Scientist: The target is a PepSY domain-containing protein from a Candidatus Competibacteraceae bacterium, possibly just one domain of it.

Its sequence is: MKFFYSSLLGLLLCLGPSALWAQNAADIAADMARAETGGRVLSVQPSRQPNRPGFEVKVLLPNGTVQIRFYNPQ

The starting nanobody is: QVQLVESGGGLVQAGGSLRLSCAASGFTVSTALTYWYRQAPGKEREWVAAILRSGGSTRYADSVKGRFTISRDNAKNTVYLQMNSLKPEDTAVYYCNVLIIYSITDEDSYWGQGTQVTVSA

Where is the site?

Colleague: It covers a helical stretch of the target from Asp27 to Glu36, a loop at Gly38 and Gly39, and a strand from Arg40 to Val44. Numbering is sequential along each chain, not by an antibody scheme. The structures and binding changes all come from a computer model judging predicted interfaces, not from measurement.

Scientist: The first trial changes the binder with L52H in CDR2, and I101Y and T105Y in CDR3. What happens?

Colleague: The predicted effect is strongly negative. Binder Leu52 originally lies against target Asp31 and Ala35, Ile101 against target Arg34, and Thr105 against target Leu42. The variant has no reliable placement, perhaps because the rings crowd these spots.

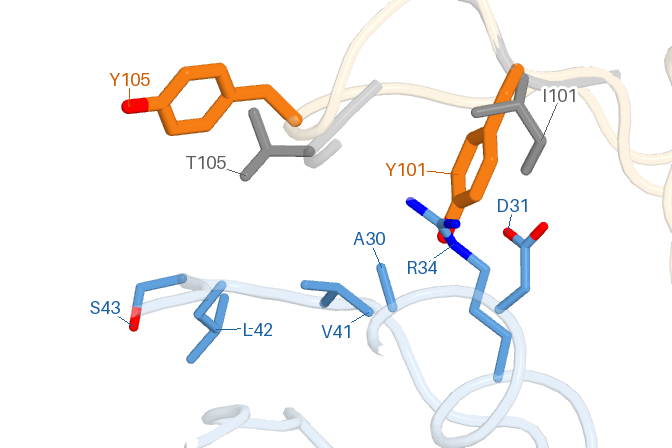
T105Y and I101Y on the earlier pose near target Arg34 and Leu42, with old side chains gray, new ones orange and target residues blue. Here and below, any dashes link polar atoms that lie close in one sampled model; the text goes by what most predictions agree on, which may be fewer bonds.

Scientist: What about L33N in CDR1, with Y102L and E107T in CDR3?

Colleague: Their predicted effect is negative. The binder sits differently, and its Asn33 hydrogen-bonds to target Asp31, replacing leucine's packing on Asp31 and Arg34. Binder Thr107 touches target Arg34 but lacks glutamate's salt bridges to Arg34 and Arg40, a plausible cost. Binder position 102 has no stable contact either way.

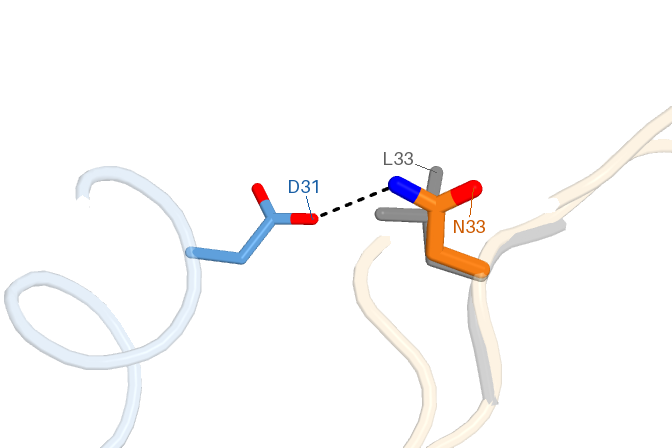
L33N beside target Asp31, with the old binder overlaid on the new pose.

Scientist: And Y35E in CDR1, with L99H and T105S in CDR3?

Colleague: The prediction is negative, with no dependable pose. In the current lead, binder Tyr35 hydrogen-bonds to the backbone of target Arg34, and Leu99 packs against that arginine. Glutamate and histidine may suit those roles poorly, and the serine's share is unknown.

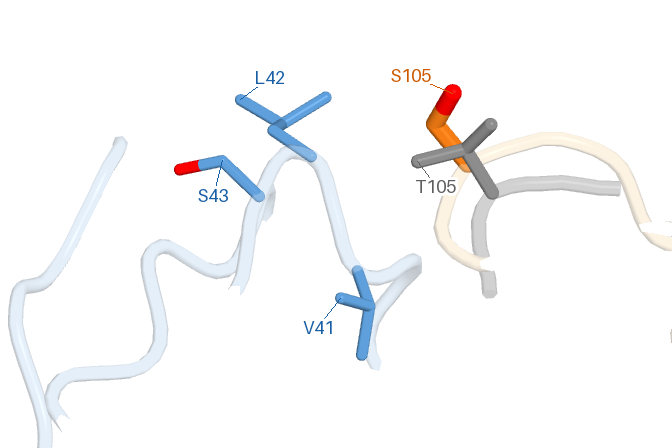
T105S near target Val41, Leu42 and Ser43.

Scientist: How do L52I and R53K fare in CDR2?

Colleague: They have a large negative predicted effect, and the placement becomes uncertain. Both alter residues facing target Asp31, which forms a salt bridge with binder Arg53. Lysine keeps the charge but lacks arginine's broad hydrogen-bonding head, which may matter.

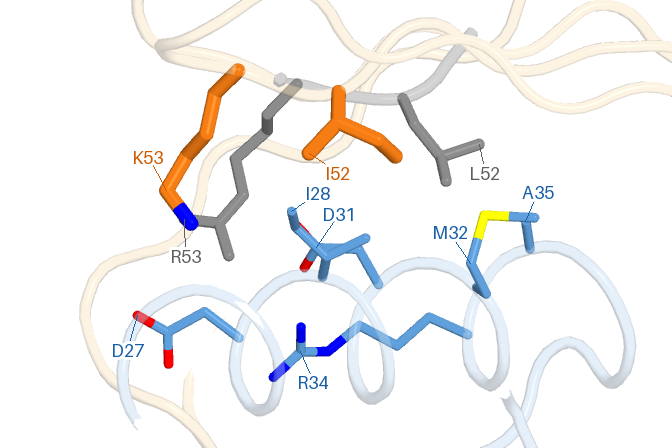
R53K and L52I near target Asp31, Arg34 and Ala35.

Scientist: Suppose L33Y comes with R59G in CDR2?

Colleague: The predicted effect is sharply negative, and no clear pose emerges. Tyrosine may be too large for the place of binder Leu33, against target Asp31 and Arg34. Glycine also removes the light contact of binder Arg59 with target Met32, Ala35 and Glu36.

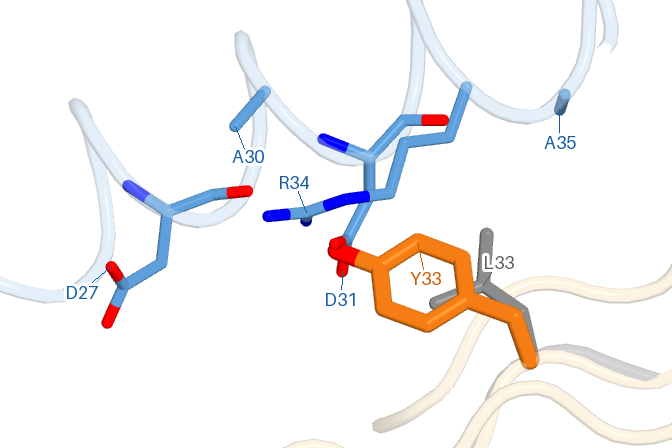
L33Y on the earlier pose, near target Asp31 and Arg34.

Scientist: What of L33W and E107S, with S54N in CDR2?

Colleague: A strongly negative effect is predicted, without a trustworthy pose. Tryptophan is far bulkier than binder Leu33, and serine cannot replace the salt bridges from binder Glu107 to target Arg34 and Arg40. Binder Ser54 has no stable contact to lose.

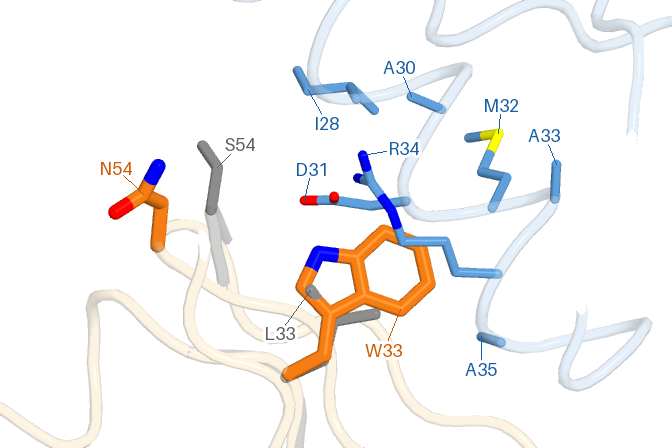
L33W and S54N on the earlier pose, near target Ile28, Asp31 and Arg34.

Scientist: And A50W with L52I, both in CDR2?

Colleague: The predicted effect is positive, so this becomes the current lead. Binder Ala50 only grazes target Ala35, whereas Trp50 packs on Ala35 and Glu36, probably filling spare room. Binder Ile52 keeps target Asp31 but leaves Ala35, which binder Leu33 now reaches. Binder Arg53 adds packing and a backbone hydrogen bond with target Asp31.

There are losses too: binder Tyr35 and Glu107 give up their polar bonds to target Arg34, and binder Ile104 leaves target Ala26. Neither substitution can take sole credit.

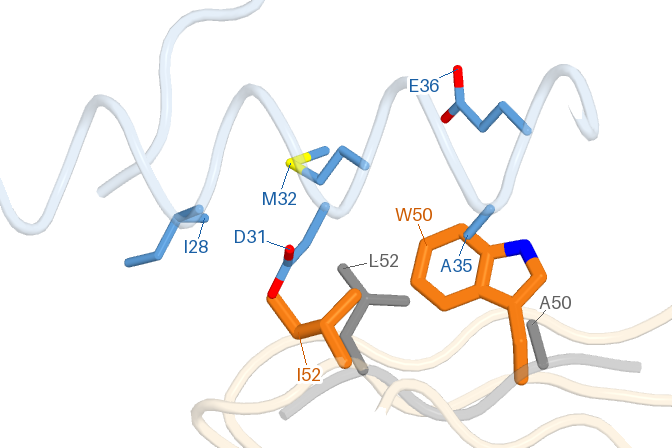
L52I and A50W near target Asp31, Ala35 and Glu36.

Scientist: From that lead, what do R53L and the CDR3 substitutions I101L and I104M do?

Colleague: Their predicted effect is heavily negative, leaving the pose unresolved. Leucine at binder position 53 cannot form a salt bridge with target Asp31. The others reshape binder Ile101, on target Arg34, and Ile104, on target Val44, so packing may suffer too.

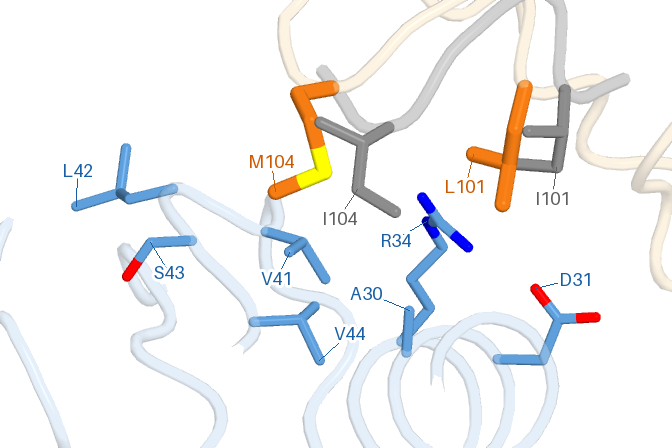
I104M and I101L on the earlier pose, near target Arg34 and Val44.

Scientist: How about T105R and E107F?

Colleague: The prediction is strongly negative, with no reliable placement. In the current lead, binder Thr105 makes a backbone hydrogen bond with target Arg40, and Glu107 a salt bridge. Removing the acid and adding a positive charge probably suits that arginine badly.

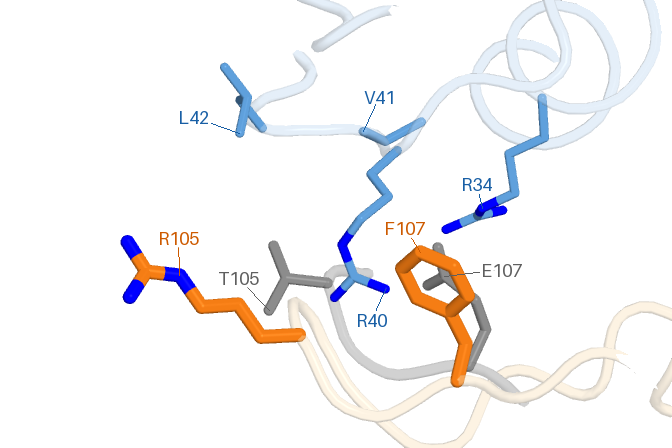
T105R and E107F on the earlier pose, near target Arg40 and Leu42.

Scientist: And L99N, I104H and T105V, all in CDR3?

Colleague: A large negative effect is predicted. The pose shifts, and binder Asn99 only brushes target Arg34. Binder His104 loses isoleucine's backbone hydrogen bond to that arginine and its packing on target Val44. Binder Val105 keeps the backbone bond to target Arg40 but leaves Leu42. Thinner nonpolar contact may explain the result.

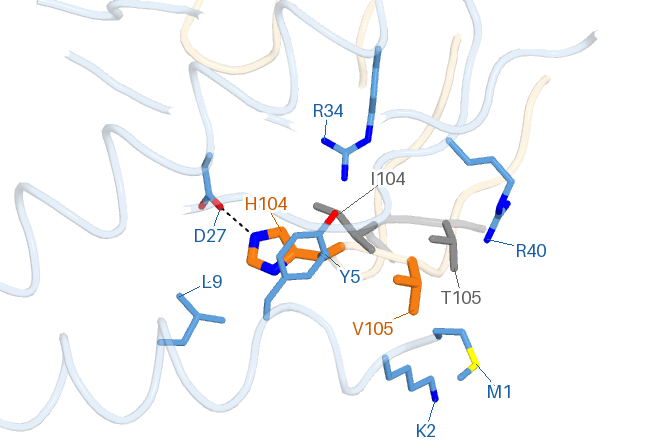
I104H and T105V, with target residues including Asp27, Arg34 and Arg40.

Scientist: What happens with S54N, L99M and T105S?

Colleague: The predicted effect is strongly positive, and all three join the current lead. Binder Asn54 packs on target Ile28, which serine only skims, and Met99 stays against target Arg34. Binder Ser105 keeps the backbone bond to target Arg40 and trades packing on Leu42 for packing on Arg40 and a hydrogen bond to the Val41 backbone.

Binder Ile104 also gains target Val41 and Ser43, and binder Leu33 picks up target Arg34. The smaller serine may let CDR3 settle against the strand, but the credit is shared. S54N and T105S also appear in earlier negative trials, so context evidently matters.

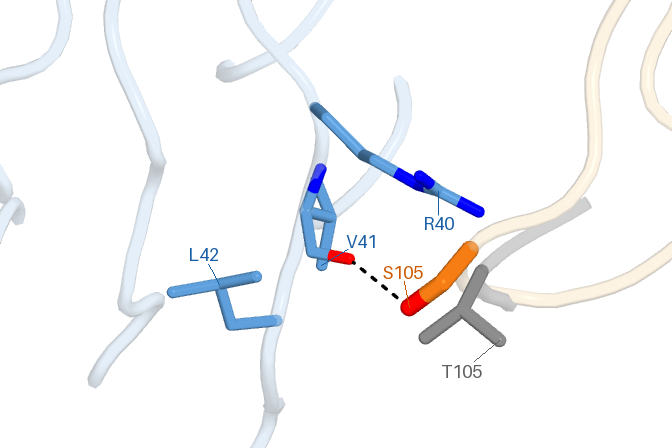
T105S beside target Arg40, Val41 and Leu42.

Scientist: On that design, what about R59P and E107D?

Colleague: The predicted effect is steeply negative. Proline removes the salt bridge that binder Arg59 now makes with target Glu36, and may strain the backbone. Binder Asp107 keeps the salt bridge to target Arg40, exchanging packing for a backbone hydrogen bond, while binder Ile104 loses target Ser43.

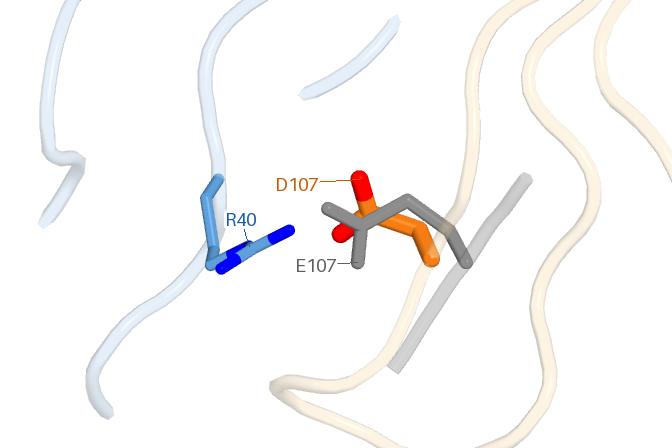
E107D beside target Arg40.

Scientist: And L33Y with N54W?

Colleague: Together they give a strongly negative prediction and no clear pose. Binder Leu33 nestles against target Asp31, Arg34 and Ala35, and Asn54 against target Ile28. Large rings may not fit so close to the helix.

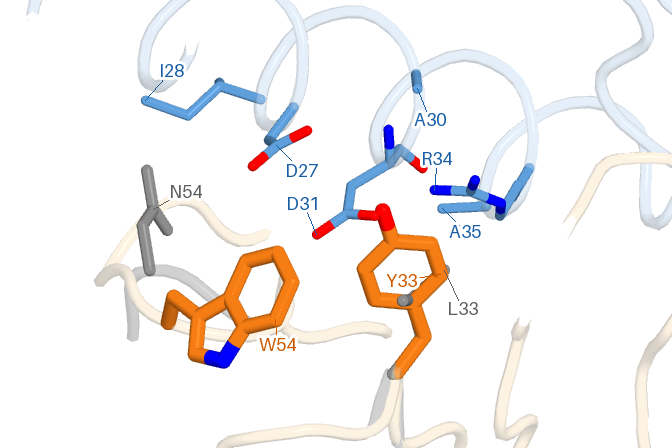
L33Y and N54W on the earlier pose, near target Ile28, Asp31 and Arg34.

Scientist: What do I101K and D106G do in CDR3?

Colleague: Their predicted effect is large and negative, with the placement uncertain. Lysine puts a positive charge where binder Ile101 packs on target Arg34, probably inviting repulsion. Binder Asp106 has no stable contact, but glycine could loosen the loop.

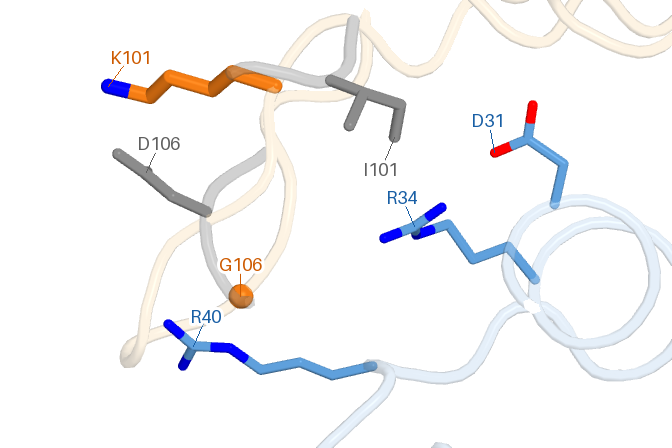
I101K and D106G on the earlier pose, near target Arg34 and Arg40.

Scientist: How do L33I, Y35F and R53F fare?

Colleague: The effect is predicted to be strongly negative, without a dependable pose. Phenylalanine lacks the hydroxyl of binder Tyr35, which in this lead again bonds to the backbone of target Arg34. At binder position 53 it removes the salt bridge to target Asp31. Isoleucine's branching may also disturb packing at binder position 33.

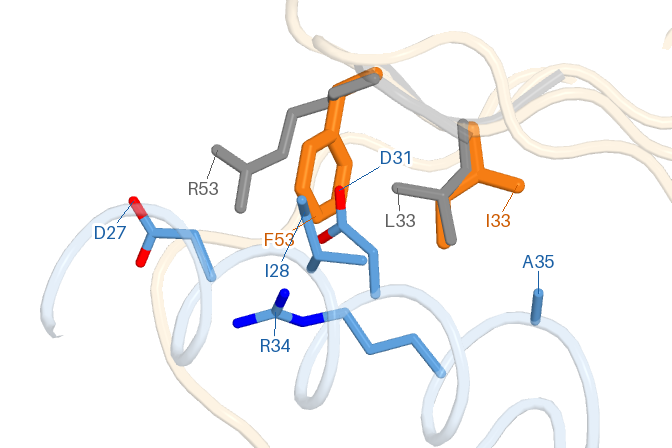
L33I and R53F on the earlier pose, near target Asp31, Arg34 and Ala35.

Scientist: What about I52G and S57T in CDR2, with D106I?

Colleague: A large negative effect is predicted. The binder adopts another pose, its Gly52 merely grazing target Asp27 where isoleucine packs on Asp31. Binder Thr57 hydrogen-bonds to target Asn24 and touches Ile28, and binder Ile106 skims target Arg40, apparently without compensating.

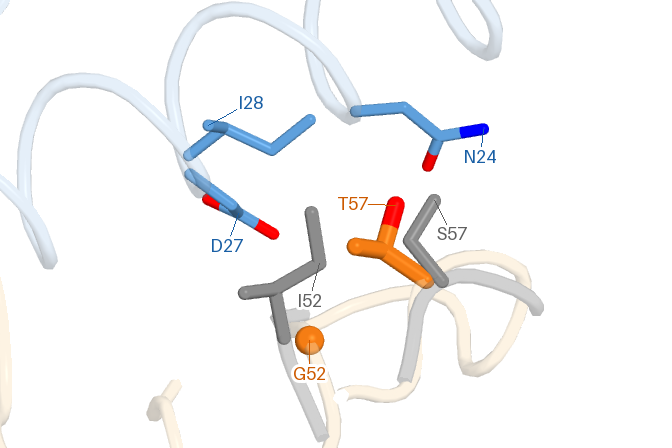
I52G and S57T near target Asn24, Asp27 and Ile28, with the old binder overlaid on the new pose.

Scientist: And W50M with I101D?

Colleague: The prediction is heavily negative. In a changed pose, binder Met50 meets target Met32 instead of Ala35, and binder Asp101 has no stable contact. Although an acid might seem to suit target Arg34, this spot may need isoleucine's nonpolar surface against the arginine's stem.

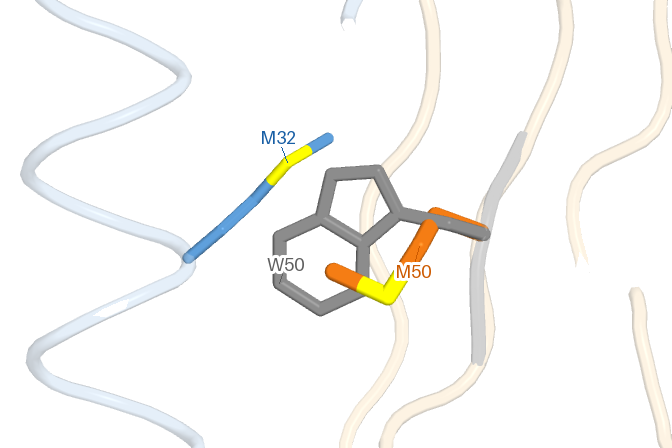
W50M near target Met32, with the old binder overlaid on the new pose.

Scientist: What of I52L, S57G and Y102L?

Colleague: Their predicted effect is strongly negative. Binder Leu52 keeps target Asp31 and adds Met32, while Gly57 and Leu102 make no stable contact. However, binder Arg53 loses its packing and backbone bond with target Asp31, and binder Asn54 leaves target Ile28, suggesting that CDR2 sits less snugly.

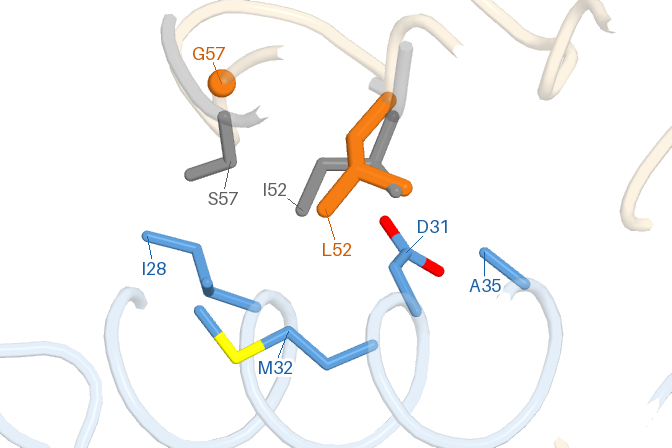
I52L and S57G near target Ile28, Asp31 and Met32.

Scientist: And R59N with M99N?

Colleague: The predicted effect is negative. Binder Asn59 lacks the salt bridge to target Glu36, and the short, polar Asn99 hardly reaches target Arg34. Binder Ser105 also stops packing on target Arg40. A regained salt bridge from binder Glu107 to target Arg34 seems insufficient to offset this.

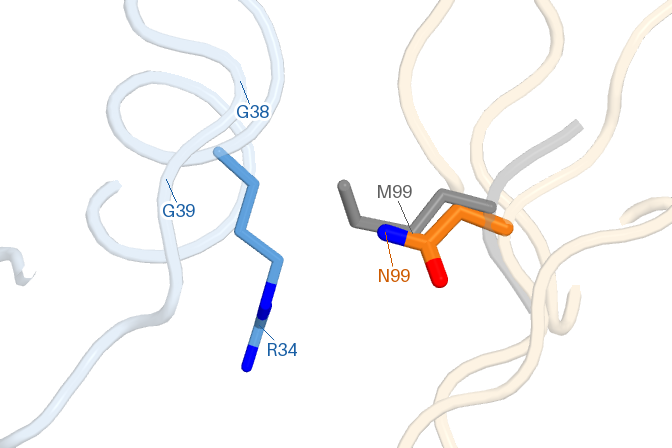
M99N near target Arg34, Gly38 and Gly39.

Scientist: Which design is best overall?

Colleague: The one carrying A50W, L52I, S54N, L99M and T105S. Its predicted binding is far better than the start's, and its interface is modelled with confidence.

Its sequence is: QVQLVESGGGLVQAGGSLRLSCAASGFTVSTALTYWYRQAPGKEREWVAWIIRNGGSTRYADSVKGRFTISRDNAKNTVYLQMNSLKPEDTAVYYCNVMIIYSISDEDSYWGQGTQVTVSA

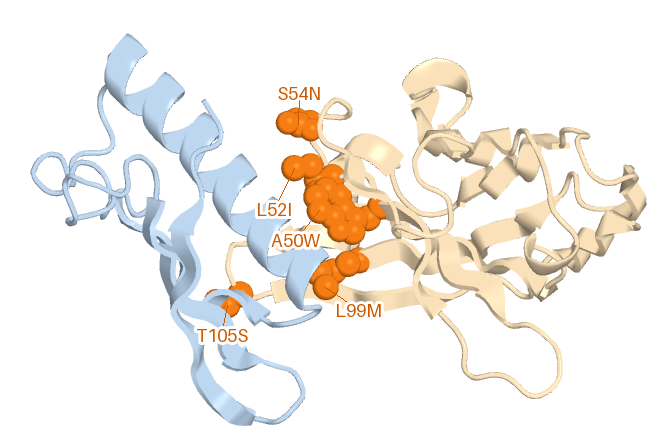
The final complex, with the target pale blue, the binder pale orange and side chains that differ from the start as orange spheres.

Scientist: So what does this target want from a binder?

Colleague: The predictions favor nonpolar packing along the target helix: binder Leu33, Met99 and Ile101 around Arg34, Trp50 on Ala35, and Ile52 on Asp31. They favor complementary charges, pairing binder Arg53, Arg59 and Glu107 with target Asp31, Glu36 and Arg40, respectively.

Binder Tyr35 and Ile104 add hydrogen bonds to target Arg34, and the modestly sized Asn54 covers target Ile28. Along the target strand, binder Ile104 packs on Val41 and Ser43, while the small, polar Ser105 bonds to Arg40 and Val41.

Every trial combines substitutions, so single-position lessons are inferences. Still, the predictions favor avoiding aromatic rings at binder position 33, large side chains at 105, polar ones at 99, charges at 101, and the loss of any of those three salt bridges.